# Editing an antibody Fv against a nitroreductase

The target is a nitroreductase from the Terrabacteria group: MVFDALFRVFVRLQVAIFRATNGRALSSIRGMPILLLTTVGRKTGQRRTTALMYMRDGDDYVITASNSGGDRHPAWFHNLQASPLVEIEVPGKRLQASASVATPAERERLWPELVRQAPFFDGYRRSTSRSIPMVLLRPR

The starting binder is an antibody Fv: VH: QVQLKESGPDLVQPSQTLSLTCTVSGFSVTDYYVHWVRQPPGKGLEWVGTLLYLGATDYNSALKSRLSISRDTSKNQVFLKLSSLETEDTAMYYCTRVKNFGDLLELLDYWGQGTSVTVSS VL: DIQMTQTTSSLSASLGDRVTFSCRASQDIEILLNWYQQKPDGTVKLLIFYAVILYSGVPSRFSGSGSGTDYSLTIANLEQEDFATYFCQQSYDDPPTFGSGTKLEIK

Backbone model:
Amino acid sequence: MVFDALFRVFVRLQVAIFRATNGRALSSIRGMPILLLTTVGRKTGQRRTTALMYMRDGDDYVITASNSGGDRHPAWFHNLQASPLVEIEVPGKRLQASASVATPAERERLWPELVRQAPFFDGYRRSTSRSIPMVLLRPR
Amino acid sequence: QVQLKESGPDLVQPSQTLSLTCTVSGFSVTDYYVHWVRQPPGKGLEWVGTLLYLGATDYNSALKSRLSISRDTSKNQVFLKLSSLETEDTAMYYCTRVKNFGDLLELLDYWGQGTSVTVSS
Amino acid sequence: DIQMTQTTSSLSASLGDRVTFSCRASQDIEILLNWYQQKPDGTVKLLIFYAVILYSGVPSRFSGSGSGTDYSLTIANLEQEDFATYFCQQSYDDPPTFGSGTKLEIK
């Protein structure tokens, strides 16, 4: 429950550099491309920005609510369920996107591709009984 | 207060099985990954294996055939068993907590004090 | 696996000195580099993560730098408690891998 000050420092640094360089710096981590996701806080109405690994599926950006294998969905997942219009930032552009949770069929297709690119996601899957959601972000 | 403490025998013979216990407090083994890491005399650290939140494990491929990592969640303990010991298994053995910042960063934020194991006849 | 190399096994320095430790990765690790202090009694503490961010409670005389394959840890104004072994660890890919350490000894 205690907010982790070190994680805030990391996120602030990452976001600031990403934005100042239009995504030319810090556009990937652990070999995966990074986007910035801005959601509206479900209770507060305030905008929250976080950095997430993504992959592409056609025109969609695919993000994963893995929470490092924890048993709870990350806050951004709850936020985008309540307010599905979100902002994403990728190198060179800012986009509005409509979020939808992947269907079981979509997840069955997309999850193996995620693990192929980033094998450590299999560790997250094995760490929880929760079905880890994947979210499709469709640019408007 | 986060603490980890390794315990087990300090002297074992070749071909025997090493059994080590990591006792943790200040966090649950169901909330953090725990690595076992070892340091042979005069050498660098080597990852041995990892206990995941629900008890799944990942093992160093060089040790996998002889290695078992398990837990007792009610006692907040992680166990290491390494069979068919060789003198090259002589090392300081550590358990360490893995802290994840989202899916982006992993860091080993708390370490046990280490336990020295000598494999000698 | 990604090899982490610390070519210098020991350094000697006096109280108040500035020292720099080097660490090299066998491939680009995208700043995913952590530094640890190992005291003579075997105690290990995290100092720096993400190459440059000080862990909670670490004095500001410690700093990290580097990118790509080459990374450094610097200690300014050495104090008695700083005489220990320092090693790096990459967190870019599994498994985690470590440098062999550089021991800092009092002159």

The site includes a helix carrying the target's Leu6, Phe10 and Gln14, a loop around Ile29 and Arg30, a loop around Ser68, and a helix running from Phe120 to Ser127. Binder residues are marked heavy or light, and all others are the target's. Numbering is sequential along each chain.

Every structure and binding change here is a computer prediction, not an observation. Each variant is compared with the parent sequence, the best design so far.

## Phenylalanine in place of heavy Leu54

Heavy Leu54, in CDR-H2, rests against Ser127 and Thr128. Suppose phenylalanine were introduced here. What would happen to binding?

It would likely weaken greatly, and the edit is dropped. The model cannot place the variant reliably, perhaps because a rigid ring fits poorly where leucine sits.

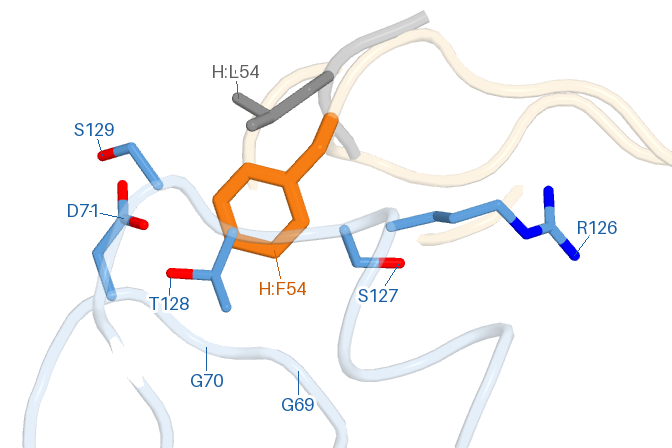
Phenylalanine in place of heavy Leu54 near Ser127 and Thr128, laid onto the parent's pose, with the old side chain gray, the new one orange and target residues blue. Dashes in these pictures mark polar contacts in a single prediction; the text follows the consensus of the predictions, so the two can differ.

## Tryptophan in place of light Tyr55

Light Tyr55, in CDR-L2, touches Leu6. What's the verdict on tryptophan?

Neutral: predicted binding is about the same, so tyrosine stays. The larger ring keeps Leu6 and reaches Phe3, while light Ile53 loses Leu13. There seems to be room here, but little reward for filling it.

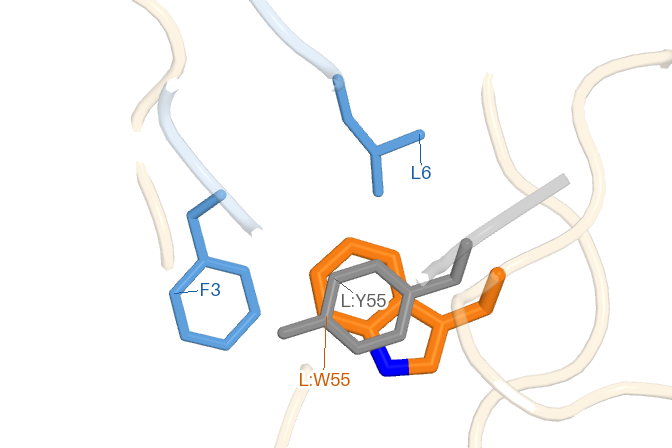
Tryptophan in place of light Tyr55, with Phe3 and Leu6.

## Asparagine in place of heavy Asp103

Heavy Asp103, in CDR-H3, hydrogen-bonds to Ser66 and the Ser68 backbone and lies against Phe121 and Tyr124. Is asparagine predicted to improve on it?

No, it is a large step backward and is discarded. No dependable pose emerges. Asparagine is similar in size but trades a charged acceptor oxygen for a donor group, so this pocket probably needs the carboxylate.

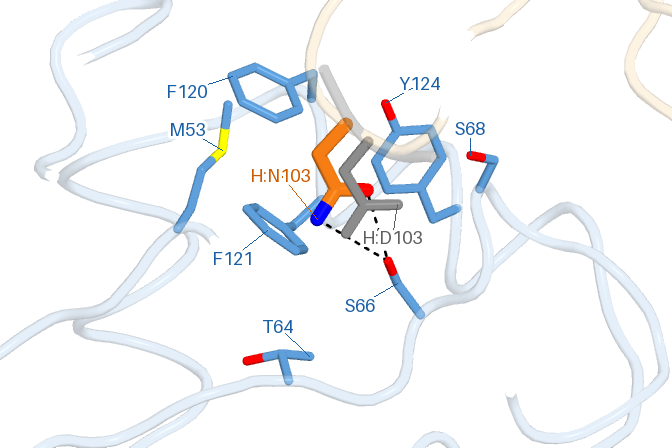
Asparagine in place of heavy Asp103, with Ser66, Ser68, Phe121 and Tyr124.

## Serine in place of light Tyr50

Light Tyr50, in CDR-L2, leans on Phe10. Suppose it became serine. How would binding respond?

Probably with little change, and the parent sequence stands. Serine still touches Phe10. Heavy Lys99 and heavy Phe101 pick up Phe3, while light Leu32 loses Arg30. In this arrangement the tyrosine ring appears dispensable.

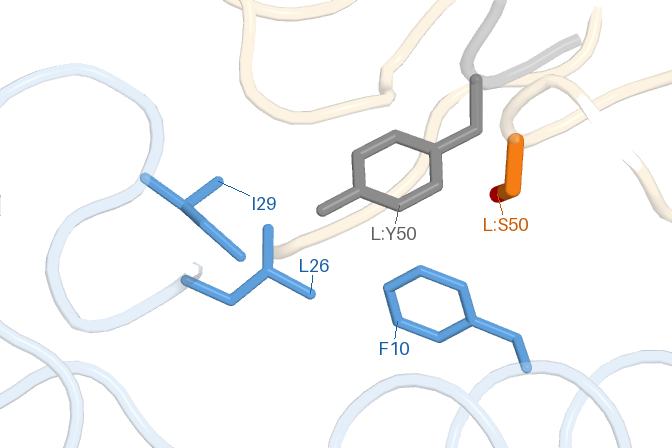
Serine in place of light Tyr50, with Phe10, Leu26 and Ile29.

## Phenylalanine in place of heavy Lys99

Heavy Lys99, in CDR-H3, forms a salt bridge with Asp4. What's the verdict on phenylalanine?

Unfavorable, with much weaker predicted binding, so lysine remains. The variant's placement is uncertain. A neutral ring cannot pair with Asp4, and its bulk may also disturb the CDR-H3 loop.

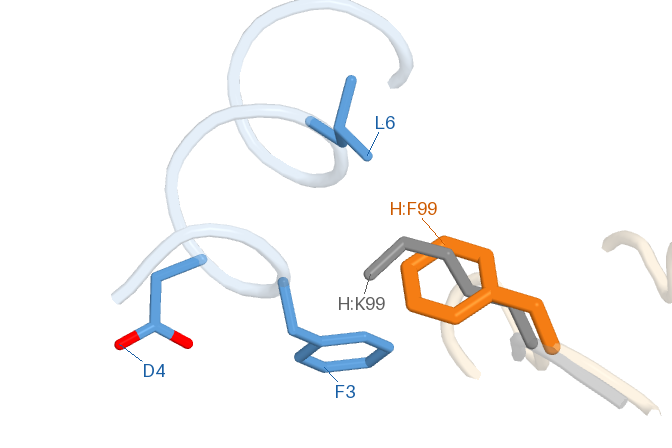
Phenylalanine in place of heavy Lys99, with Phe3, Asp4 and Leu6.

## Methionine in place of heavy Leu104

Heavy Leu104, in CDR-H3, nestles among Phe10, Ile29, Ala51 and Met53. Is the methionine variant predicted to beat the parent sequence?

Yes, it is an improvement and becomes the new parent sequence. Methionine keeps Phe10 and Ile29 but leaves Ala51 and Met53. Elsewhere, the heavy Asp103 backbone gains a hydrogen bond to Ser68, and light Glu30 engages Ser28 and the Ile29 backbone. A flexible, unbranched side chain may let the surrounding loops settle better.

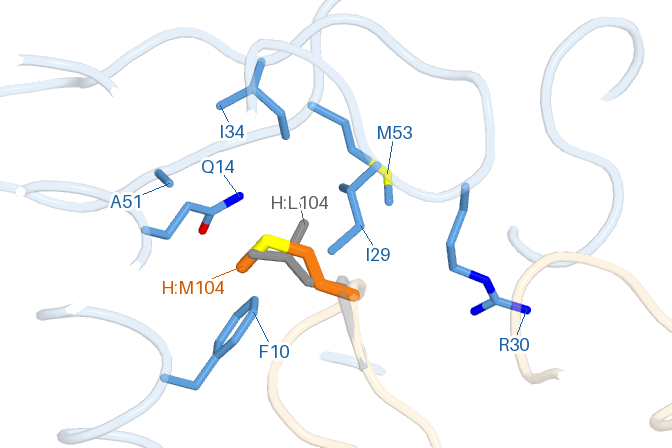
Methionine in place of heavy Leu104, with Phe10, Ile29, Ala51 and Met53.

## Phenylalanine in place of heavy Tyr53

Heavy Tyr53, in CDR-H2, hydrogen-bonds to the Ser68 backbone and touches Gly69 and Ser127. Suppose phenylalanine took its place. What would follow?

Binding would probably fall sharply, so tyrosine is kept. The ring still meets Gly69 and Ser127, but the hydrogen bond goes with the hydroxyl, and heavy Leu52 loses Gly123. The hydroxyl likely suits the exposed backbone of this loop.

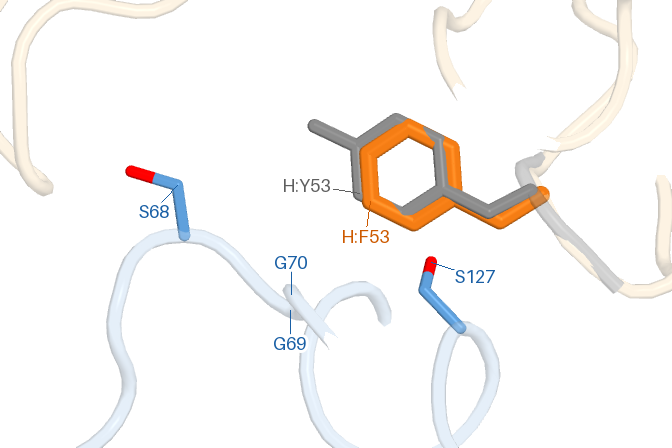
Phenylalanine in place of heavy Tyr53, with Ser68, Gly69, Gly70 and Ser127.

## Aspartate in place of heavy Leu52

Heavy Leu52, in CDR-H2, sits against Gly123 and Arg126. What's the verdict on aspartate?

Unfavorable: predicted binding is far weaker, and the edit is set aside. The model finds no trustworthy arrangement. Despite the nearby arginine, a charge may be costly where a nonpolar side chain covered the helix.

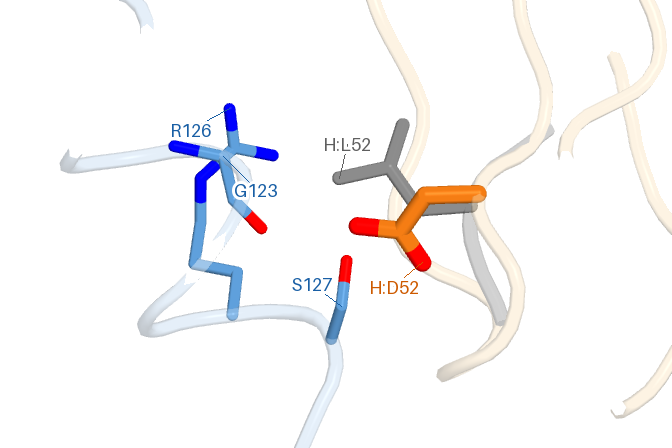
Aspartate in place of heavy Leu52 near Gly123, Arg126 and Ser127, laid onto the parent's pose.

## Glutamine in place of light Glu30

Light Glu30, in CDR-L1, hydrogen-bonds to Ser28 and the backbone of Ile29 and Arg30. Is glutamine predicted to do better?

Yes, and it is carried forward. Yet glutamine only grazes the stretch from Ala25 to Ile29, so its own contacts do not explain the gain. Elsewhere, heavy Phe101 reaches Phe10, heavy Met104 reaches Ile34, and heavy Tyr33 takes over the Ser68 backbone bond from heavy Tyr53. Shedding a charge beside backbone carbonyls may help.

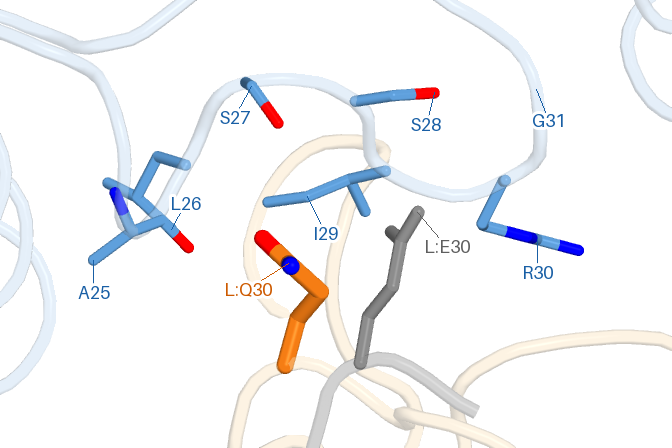
Glutamine in place of light Glu30, with the loop from Ala25 to Gly31.

## Tyrosine in place of heavy Leu52

Heavy Leu52 now just brushes Gly123, Arg126 and Ser127. Suppose tyrosine were introduced. What would happen to binding?

It would likely be far weaker, and leucine stays. No convincing pose is found. With both aspartate and tyrosine faring badly, the position seems to need a modest nonpolar side chain, even when contact is light.

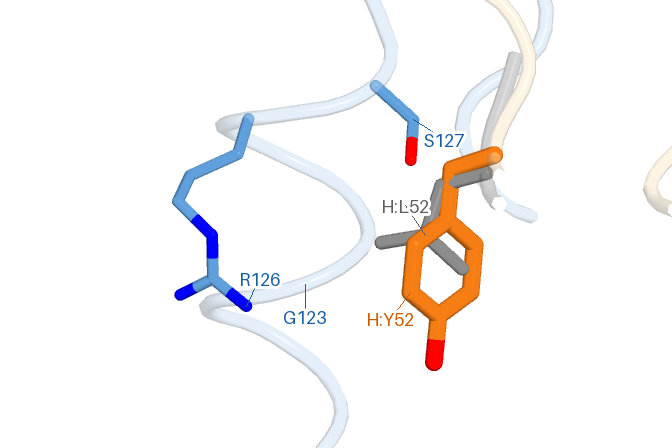
Tyrosine in place of heavy Leu52, with Gly123, Arg126 and Ser127.

## Methionine in place of light Tyr50

In the current parent sequence, light Tyr50 spans Phe10, Leu13 and Gln14. What's the verdict on methionine?

Unfavorable, with a large predicted loss, so it is not adopted. Methionine retains only Phe10, and the salt bridge between heavy Lys99 and Asp4 disappears. Serine was tolerated when tyrosine touched only Phe10; the ring may matter more now that it covers more of the helix.

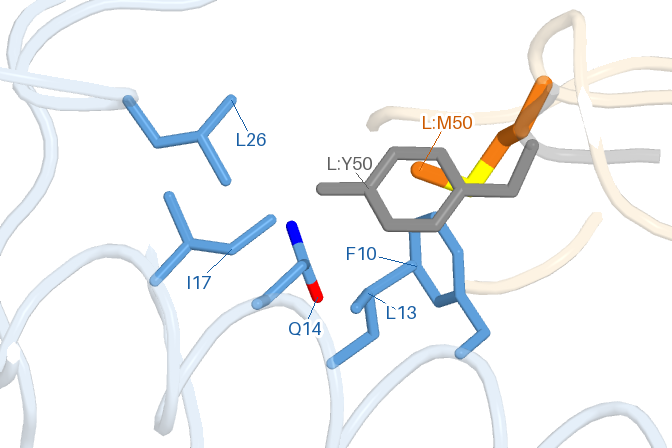
Methionine in place of light Tyr50, with Phe10, Leu13 and Gln14.

## Tyrosine in place of light Leu32

Light Leu32, in CDR-L1, touches Ile29. Is the tyrosine variant predicted to improve on the parent sequence?

Yes, it improves and becomes the parent sequence. Tyrosine keeps Ile29, adds Phe10 and hydrogen-bonds to Gln14. Light Gln30 gains hydrogen bonds to Ser27, though heavy Tyr33 lets go of Ser127. A ring with a polar tip plausibly suits this greasy patch bordered by glutamine.

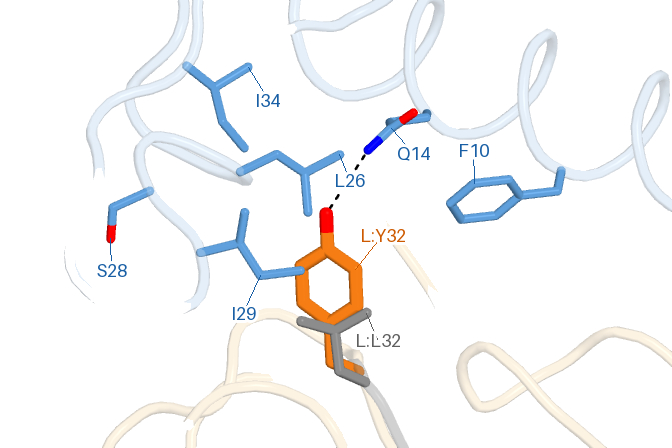
Tyrosine in place of light Leu32, with Phe10, Gln14 and Ile29.

## Tyrosine in place of heavy Phe101

Heavy Phe101, in CDR-H3, lies along Asp4, Leu6, Phe7 and Phe10. Suppose it became tyrosine. How would binding respond?

Probably little would change, and phenylalanine is retained. The hydroxyl bonds to Asp4, but the Phe10 contact goes, as does the hydrogen bond from the heavy Gly102 backbone to Ser68. Gain and losses may cancel.

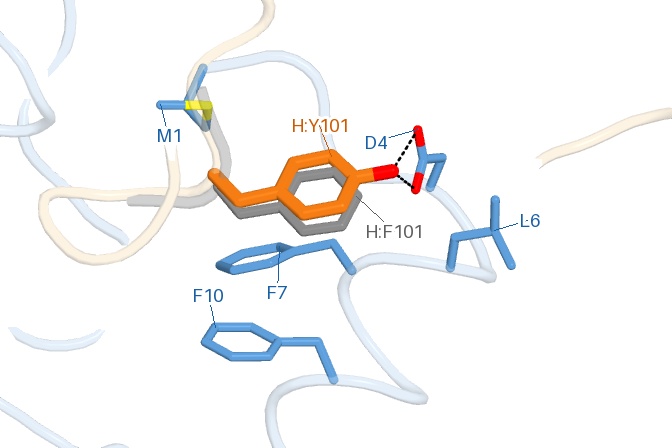
Tyrosine in place of heavy Phe101, with Asp4, Leu6, Phe7 and Phe10.

## Arginine in place of light Tyr50

Light Tyr50 still covers Phe10, Leu13 and Gln14. What's the verdict on arginine?

Unfavorable: predicted binding drops steeply, and the edit is rejected. Arginine touches Phe10 and Leu26 but leaves Leu13 and Gln14, while light Tyr32 loses Phe10. Like methionine, this flexible chain apparently cannot reproduce the ring's broad coverage.

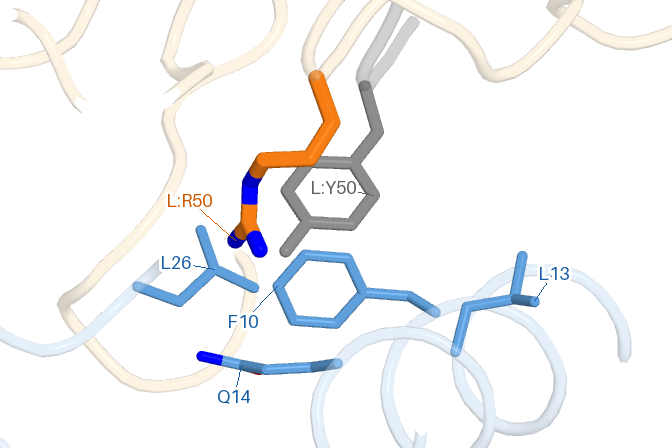
Arginine in place of light Tyr50, with Phe10, Leu13, Gln14 and Leu26.

## What does this target want from a binder?

The best design carries heavy Met104, light Gln30 and light Tyr32: VH: QVQLKESGPDLVQPSQTLSLTCTVSGFSVTDYYVHWVRQPPGKGLEWVGTLLYLGATDYNSALKSRLSISRDTSKNQVFLKLSSLETEDTAMYYCTRVKNFGDMLELLDYWGQGTSVTVSS VL: DIQMTQTTSSLSASLGDRVTFSCRASQDIQIYLNWYQQKPDGTVKLLIFYAVILYSGVPSRFSGSGSGTDYSLTIANLEQEDFATYFCQQSYDDPPTFGSGTKLEIK

It is predicted to bind far better than the starting design, with a confidently modelled interface.

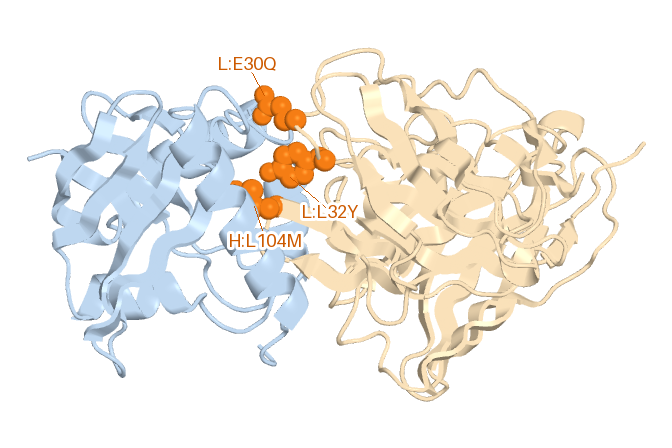
The final complex, with the target pale blue, the binder pale orange and side chains that differ from the start as orange spheres.

The predictions favor a nonpolar cluster around the target's Phe10 and Ile29: flexible methionine at heavy 104, an aromatic ring at heavy 101, and tyrosines at light 32 and light 50. At light 30, they prefer neutral glutamine to glutamate.

They also favor keeping polar anchors: heavy Asp103 for Ser66 and Ser68, heavy Lys99 for Asp4, and the hydroxyl of heavy Tyr53, although its hydrogen bond is absent from the final model. Leucine suits heavy 52 and heavy 54.

They argue against rings at heavy 52, 54 or 99, aspartate at heavy 52, neutralizing heavy Asp103, and long flexible chains at light 50. A larger ring at light 55 or an added hydroxyl at heavy 101 brings no predicted benefit.